Designing a minibinder against a type I restriction enzyme R protein N-terminal domain

The target is a protein containing a type I restriction enzyme R protein N-terminal domain, and the sequence used here may be just one domain of it.

Target sequence: MKVRKEKQLYEVIKERLEEILKAKFNDFYLEITADTGFSNKLKSEIPRGREIIFNFLKKARPDITGFVKENSFSYFIVVEIKNSSIELDDIYQTKKYAQLFGAKYALLISTNEIPEEIKRLDKTINPDFLSGAYGYRIVLVHLDINKKEFVEWYEKKPF

Starting minibinder, 88 residues: MRYEDLSPEKRARVRALALRFSVRNQRLAARLAERAFRAEGDDESADAVRRILADDAAFERFLDNLGSEASLRVIYYGYRYDGNNEFD

Predicted structure:
């Protein structure tokens, strides 16, 4: 039961993200990776030498993994999804995945309001909390599960 | 902007970009760099890139040396030729 509800949540989020990406990018690909391994389509986009990361992702994977095509080049996107309030550890887990994939886009999506304490922490220890060197900024997102809409993007919508 | 005129910070960002690219992106950047060099009349650089693209062993060496300034310069010009101006 809990797994079925999370899979439905992942599918809703994937569908909503695909609508946004379709409007913004020439091409994209998203795959729910929480419960399954990574497809050959995802693996073919891995930078040379990064294949080793899959040895560390057999038991724990991003909830959604994909890539977007900006002009001619493809860039990884990683998405973590939480059916509760965002906690500090969720941010570091999202950073881990963003770093492992060399992602350009990283989202942490919760069905709850983004905690004000997390926003204050970001302002306090910026720039090294939500950002990584040379690449990504984790965007925190609030999904209203009843409306099935993304209702807040902290600090701003990245695409 | 010329690669040689980039600040150390921007060169570090080019390096990070290049190392995050898939092999397909790295090959595409080299193809675009050849076009960029041709468009500016730098046929010597364009020919060097064409030789890298024409030979699997040469391309493997290009990838193995991706941290080098010579390889990063190629990635940079290919990236810019695709309309990406974030380093300007």

The site consists mostly of loops, with target Glu45 to Arg50 in one stretch, Glu70 to Tyr75 in another, and further patches around Gly102 and Tyr134. All structures and outcomes here come from computation, with no affinity measured. Each mutant is made from, and compared with, the best design so far.

Q: What does L19M+Q26L do to the starting design?

A: It comes out far ahead in the prediction, and both mutations are kept. Binder Gln26, in helix 2, has no consistent target contact, whereas Leu26 lies against target Arg48, whose hydrocarbon stem plausibly suits leucine. Binder Met19, like the leucine it replaces, only grazes target Pro47 and Arg50. The backbones of binder Phe21 and Leu63 gain hydrogen bonds with Arg48, while binder Glu60 loses its salt bridge to it and binder Arg20 loses a hydrogen bond to target Gly102. Neither mutation is isolated.

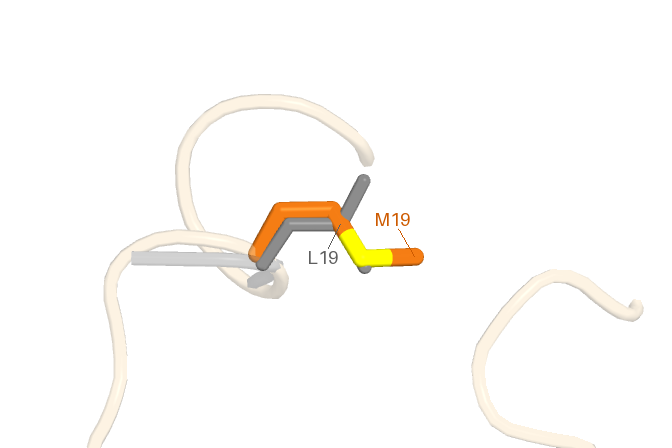
L19M, with no target residue near enough to draw; close-ups show old side chains in gray, new ones in orange and target residues in blue. Throughout, dashed lines are the polar contacts of just the one model drawn; the text follows the consensus of the predictions, so the two can differ.

Q: How does L28I+L32D+Y79F fare?

A: The modelled interaction gets weaker, and the mutant is dropped. In binder helix 2, Ile28 keeps the leucine's contact with target Phe73 but loses Ser72, and Asp32 gives up most of Leu32's contact with Phe73. Binder residue 79 meets that ring either way. Thinner nonpolar cover around Phe73 is a likely cause.

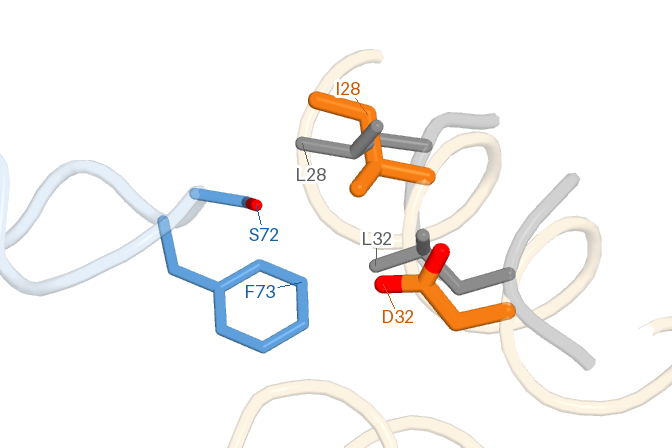
L28I and L32D beside target Ser72 and Phe73.

Q: What happens with R20A?

A: The mutant is predicted to bind more tightly and becomes the best design so far. Binder Arg20, in helix 1, touches target Gly102 and hydrogen-bonds to the Tyr134 backbone. Alanine loses that bond but rests against both residues. Binder Leu17 now also reaches Tyr134, and the Met19 backbone bonds to target Arg50, suggesting that a small side chain lets the helix settle more snugly.

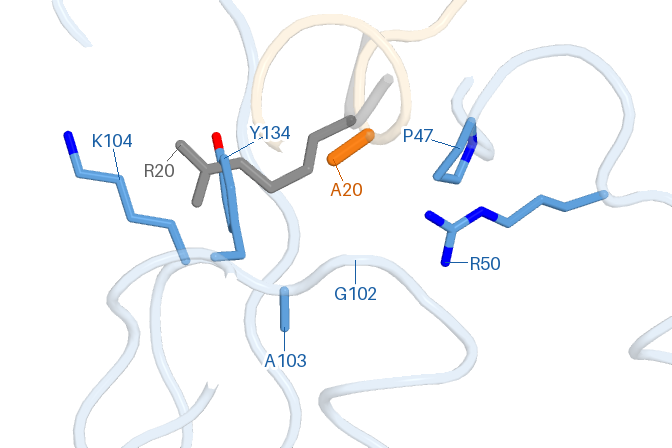
R20A among target Pro47, Arg50, Gly102 and Tyr134.

Q: What about L17I+A29R?

A: It falls far behind in the prediction and is discarded. Beforehand, binder Leu17 touches target Tyr134, and Ala29 in helix 2 touches target Phe73. The mutant cannot be placed reliably, so its contacts are unknown. Arginine may be too bulky beside the ring, though the two mutations are not separated.

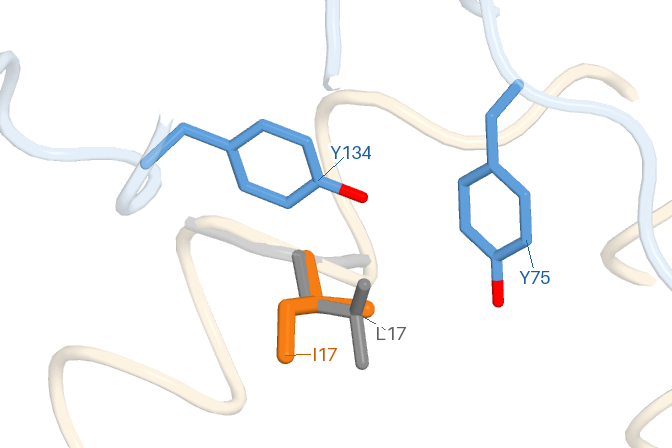
L17I overlaid on the earlier design's pose, with target Tyr75 and Tyr134.

Q: What does A29L do alone?

A: It is predicted to be severely damaging, so alanine stays. Binder Ala29 sits against target Phe73, but with leucine no convincing complex forms. Since leucine is also nonpolar, size is the probable problem.

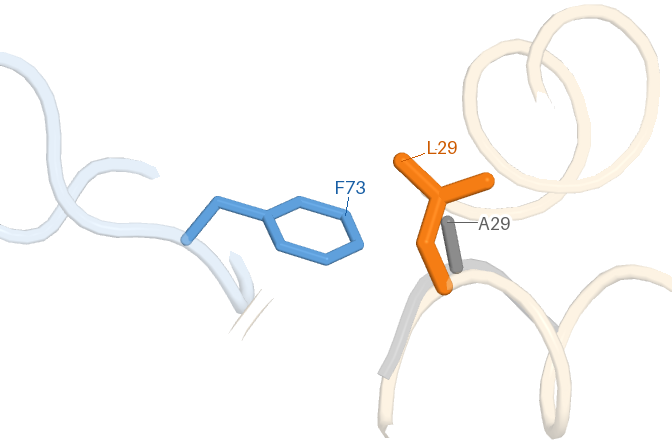
A29L next to target Phe73.

Q: How does L28A+L32F compare?

A: It comes out behind in the prediction and is not kept. Binder Leu28 touches target Ser72 and Phe73, while Ala28 only brushes Phe73. Binder residue 32 trades Phe73 for Ser72, and Leu17 loses target Tyr134. The larger side chain at 32 apparently fails to make up for the smaller one at 28.

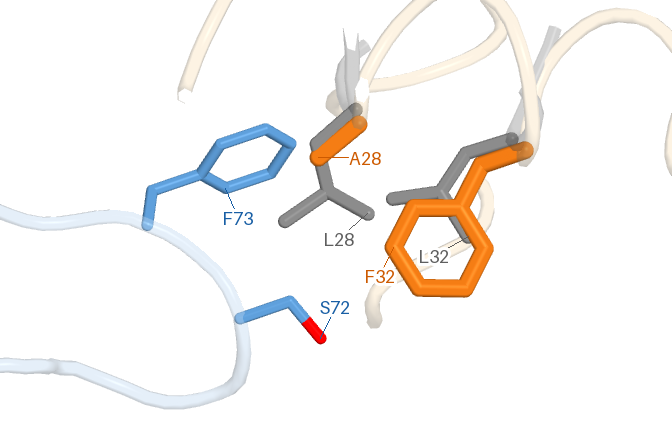
L32F and L28A with target Ser72 and Phe73.

Q: What comes of A29L+L63I?

A: The mutant is predicted to bind far more weakly and is set aside. Binder Leu63, in helix 4, normally meets target Arg48 through packing and a backbone hydrogen bond, while Ala29 meets target Phe73. No dependable arrangement emerges afterward. A29L alone does the same, so little is learned about L63I.

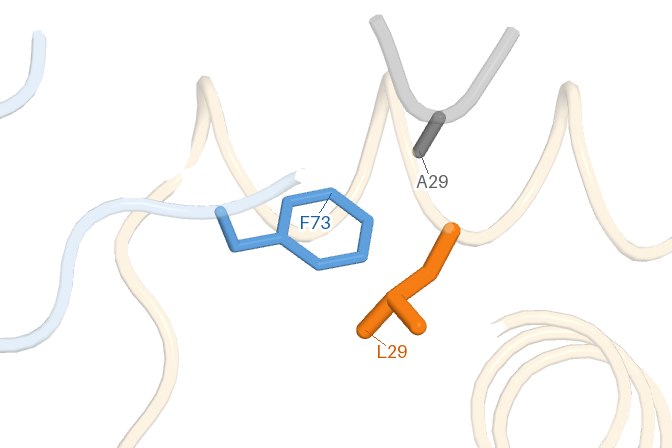
A29L shown with target Phe73.

Q: And A29Q?

A: The modelled interaction gets much weaker, and Ala29 is retained. Its contact with target Phe73 gives way to an uncertain placement of the whole binder. Arginine, leucine and glutamine differ in chemistry but all outsize alanine, which suggests there is very little room here.

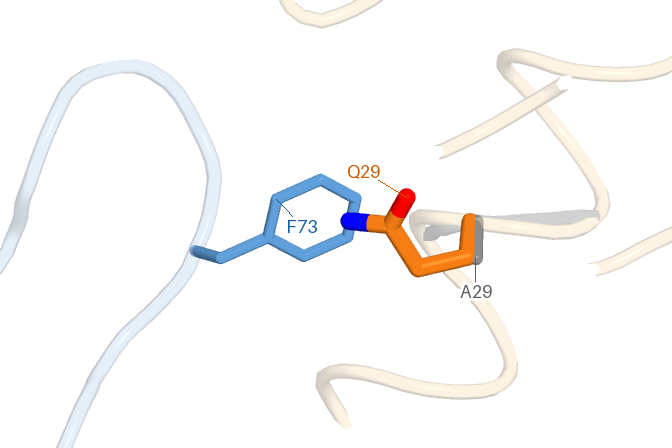
A29Q laid onto the earlier design's pose, beside target Phe73.

Q: What is the effect of F21G+L28S+N84R?

A: The combination is predicted to be highly damaging and is dropped. Binder Phe21, in the loop after helix 1, nestles against target Phe73 and Tyr75 and shares a backbone hydrogen bond with Arg48. Binder Leu28 touches target Ser72 and Phe73, while Asn84 hardly reaches Phe73. The mutant has no reliable placement, perhaps because two hydrophobic side chains disappear together.

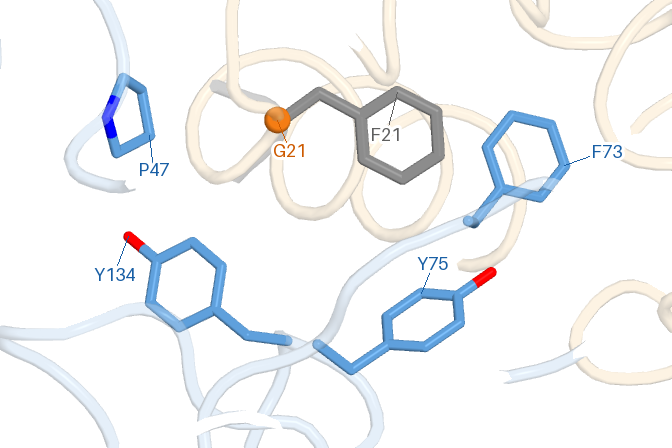
F21G among target Pro47, Phe73, Tyr75 and Tyr134.

Q: Where does L17I+L28A+N85D land?

A: It comes out ahead in the prediction, and all three mutations carry forward. Binder Ile17 loses the leucine's contact with target Tyr134, but binder Arg13 gains a hydrogen bond to that residue's backbone. Binder Ala28 gives up target Ser72 while staying against Phe73, and loop residue 85 has no lasting contact in either form. These contacts do not clearly explain the gain, and no single mutation can be credited.

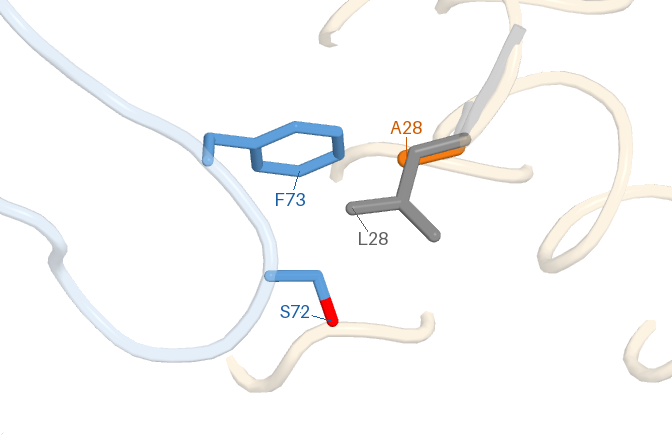
L28A near target Ser72 and Phe73.

Q: What follows from R13I+A28G+L32F?

A: Predicted binding is much weaker, so the mutant is discarded. Isoleucine cannot make binder Arg13's side-chain hydrogen bond to target Tyr134, and binder Ala28 and Leu32 both lie against target Phe73 before the change. Glycine may also loosen helix 2. With no trustworthy complex to inspect, these possible causes cannot be told apart.

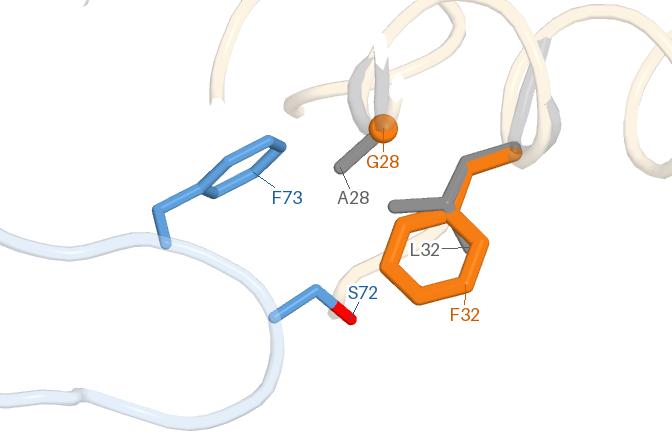
L32F and A28G overlaid on the earlier design's pose, with target Ser72 and Phe73.

Q: How does L26F fare?

A: The modelled interaction gets weaker, and binder Leu26 stays. Both side chains rest on target Arg48, so the contacts do not explain the difference. A rigid ring may simply fit less well.

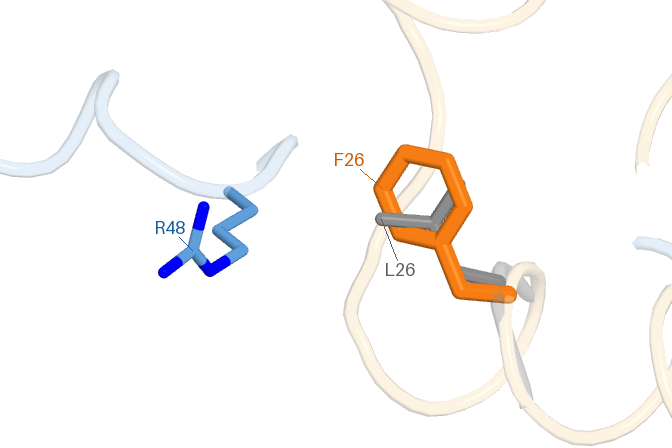
L26F beside target Arg48.

Q: What happens with F21E+Y79R?

A: It finishes far behind in the prediction and is not kept. Binder Phe21 and Tyr79, the latter in helix 5, both touch target Phe73, and Phe21 also meets target Tyr75. The mutant finds no clear placement, plausibly because charged groups are costly to bury against aromatic rings.

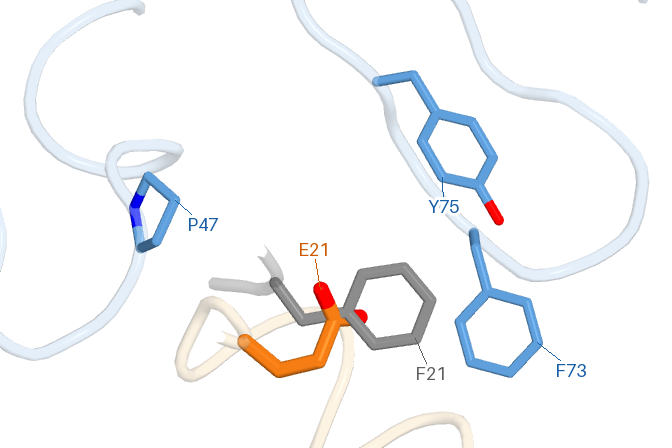
F21E with target Pro47, Phe73 and Tyr75.

Q: And with M19E+F21D?

A: This pair is predicted to be very damaging and is dropped. Binder Met19 bonds to target Arg50 through its backbone, which glutamate could in principle also do. Aspartate, however, cannot reproduce binder Phe21's ring contacts with target Phe73 and Tyr75. That is a plausible cause, but it is not isolated, and the mutant's placement is uncertain.

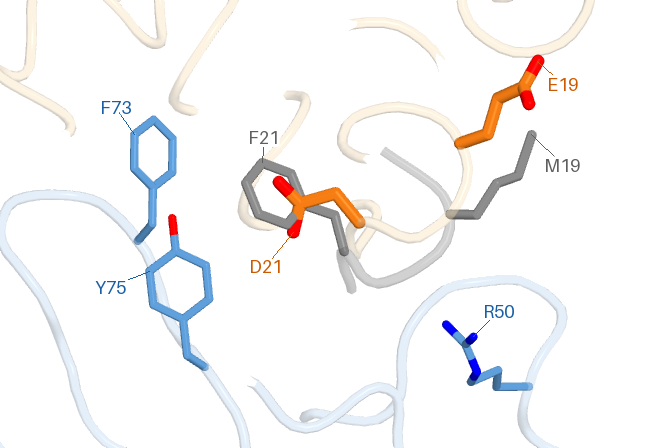
F21D and M19E near target Arg50, Phe73 and Tyr75.

Q: What does A16M+V23Q+D82Q do?

A: It is predicted to bind much more weakly and is set aside. Binder Asp82, in helix 5, hydrogen-bonds with target Asn71 and Ser72 and touches Phe73, whereas Gln82 only skims Asn71 and Ser72. Binder Gln23 largely loses valine's contact with target Arg48. Binder Leu26's packing and Leu63's hydrogen bond there also go, although Glu60 regains its salt bridge. Binder Met16 reaches target Ala133 as well as Tyr134, but Ala20 loses target Gly102. The losses across several patches appear to outweigh the gains.

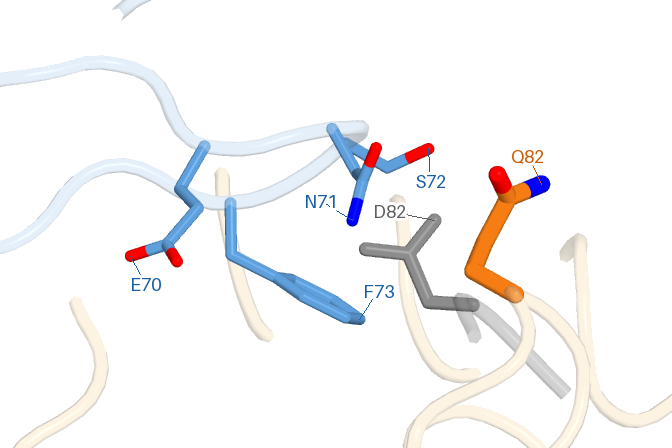
D82Q with target Glu70, Asn71, Ser72 and Phe73.

Q: How does N25T+N84F compare?

A: The modelled interaction gets far weaker, and neither mutation is kept. Binder Thr25, in helix 2, still touches target Phe73 but lacks asparagine's hydrogen bond to the Ser74 backbone. Binder residue 84 goes from glancing contact to lying against target Glu70 and Phe73, while binder Ala28 loses Phe73. The added ring seemingly does not compensate, and may itself disturb the fit.

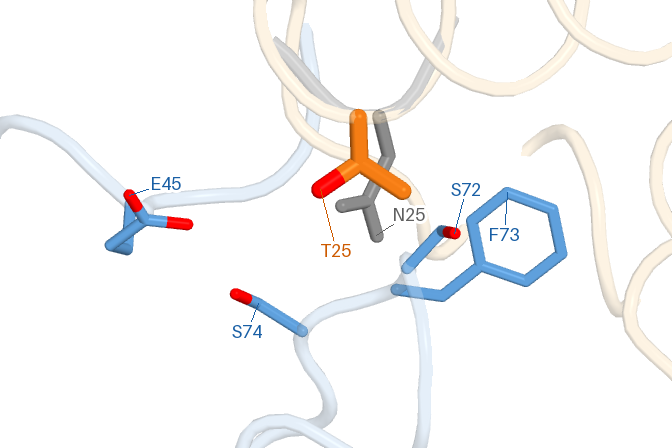
N25T among target Glu45, Ser72, Phe73 and Ser74.

Q: What about N25D+L26Q?

A: It comes out behind in the prediction and is dropped. Binder Asp25 keeps the contacts with target Phe73 and Ser74 but brings a negative charge near Glu45, which probably repels it. Binder Gln26 lets go of target Arg48, the Phe21 and Leu63 backbone bonds to it vanish, and the Glu60 salt bridge returns. This reverses changes seen in the first mutant, suggesting that Leu26 helps position Arg48. Binder Ala28 also loses target Phe73.

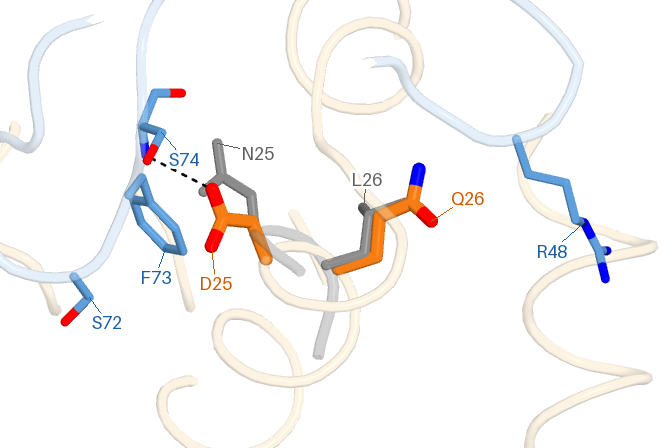
N25D and L26Q with target Arg48, Ser72, Phe73 and Ser74.

Q: What is the effect of F21M+Y79K?

A: The mutant is predicted to bind far more weakly and is discarded. Both binder rings that met target Phe73 are gone, along with the ring contact at target Tyr75, and no credible complex results. Flexible methionine may be a poor substitute, lysine's charge may be unwelcome, or both.

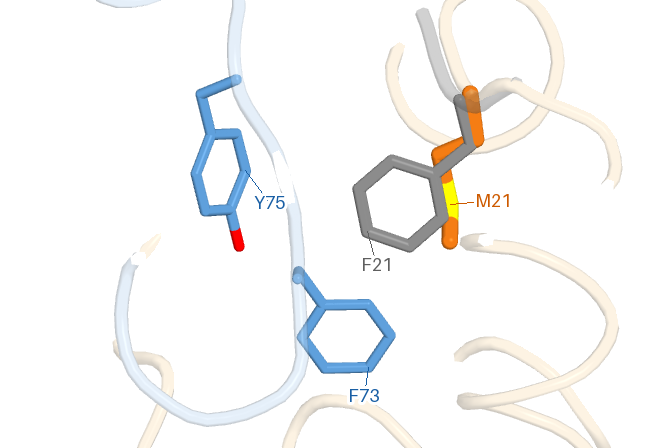
F21M beside target Phe73 and Tyr75.

The best design overall carries L17I+L19M+R20A+Q26L+L28A+N85D. It comes out far ahead of the start in the prediction, with a confidently modelled interface.

Final sequence: MRYEDLSPEKRARVRAIAMAFSVRNLRAAARLAERAFRAEGDDESADAVRRILADDAAFERFLDNLGSEASLRVIYYGYRYDGNDEFD

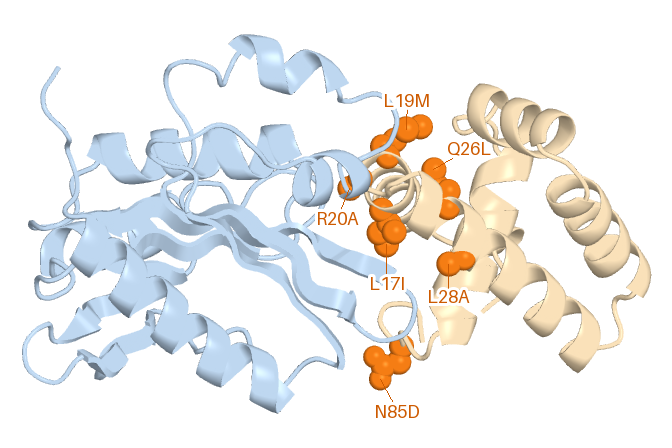
The whole final complex, with the target pale blue, the binder pale orange and side chains that differ from the start as orange spheres.

The predictions favor a close, largely nonpolar fit around target Phe73, built from binder Phe21, Tyr79, Leu32 and Ala29, with alanine accepted at 28. Binder Asn25 and Asp82 add hydrogen bonds along the same stretch. At target Arg48, the favored design uses aliphatic Val23, Leu26 and Leu63 plus a salt bridge from Asp64, while binder Arg24 pairs with target Glu45. Near target Gly102 and Tyr134, binder position 20 does better with alanine than arginine.

The clearest thing to avoid is a larger side chain at binder position 29, and phenylalanine at 26 is also disfavored. Combined mutants further argue against removing the rings at 21 and 79, placing charges against target Phe73, or sacrificing the hydrogen bonds of binder Asn25 and Asp82.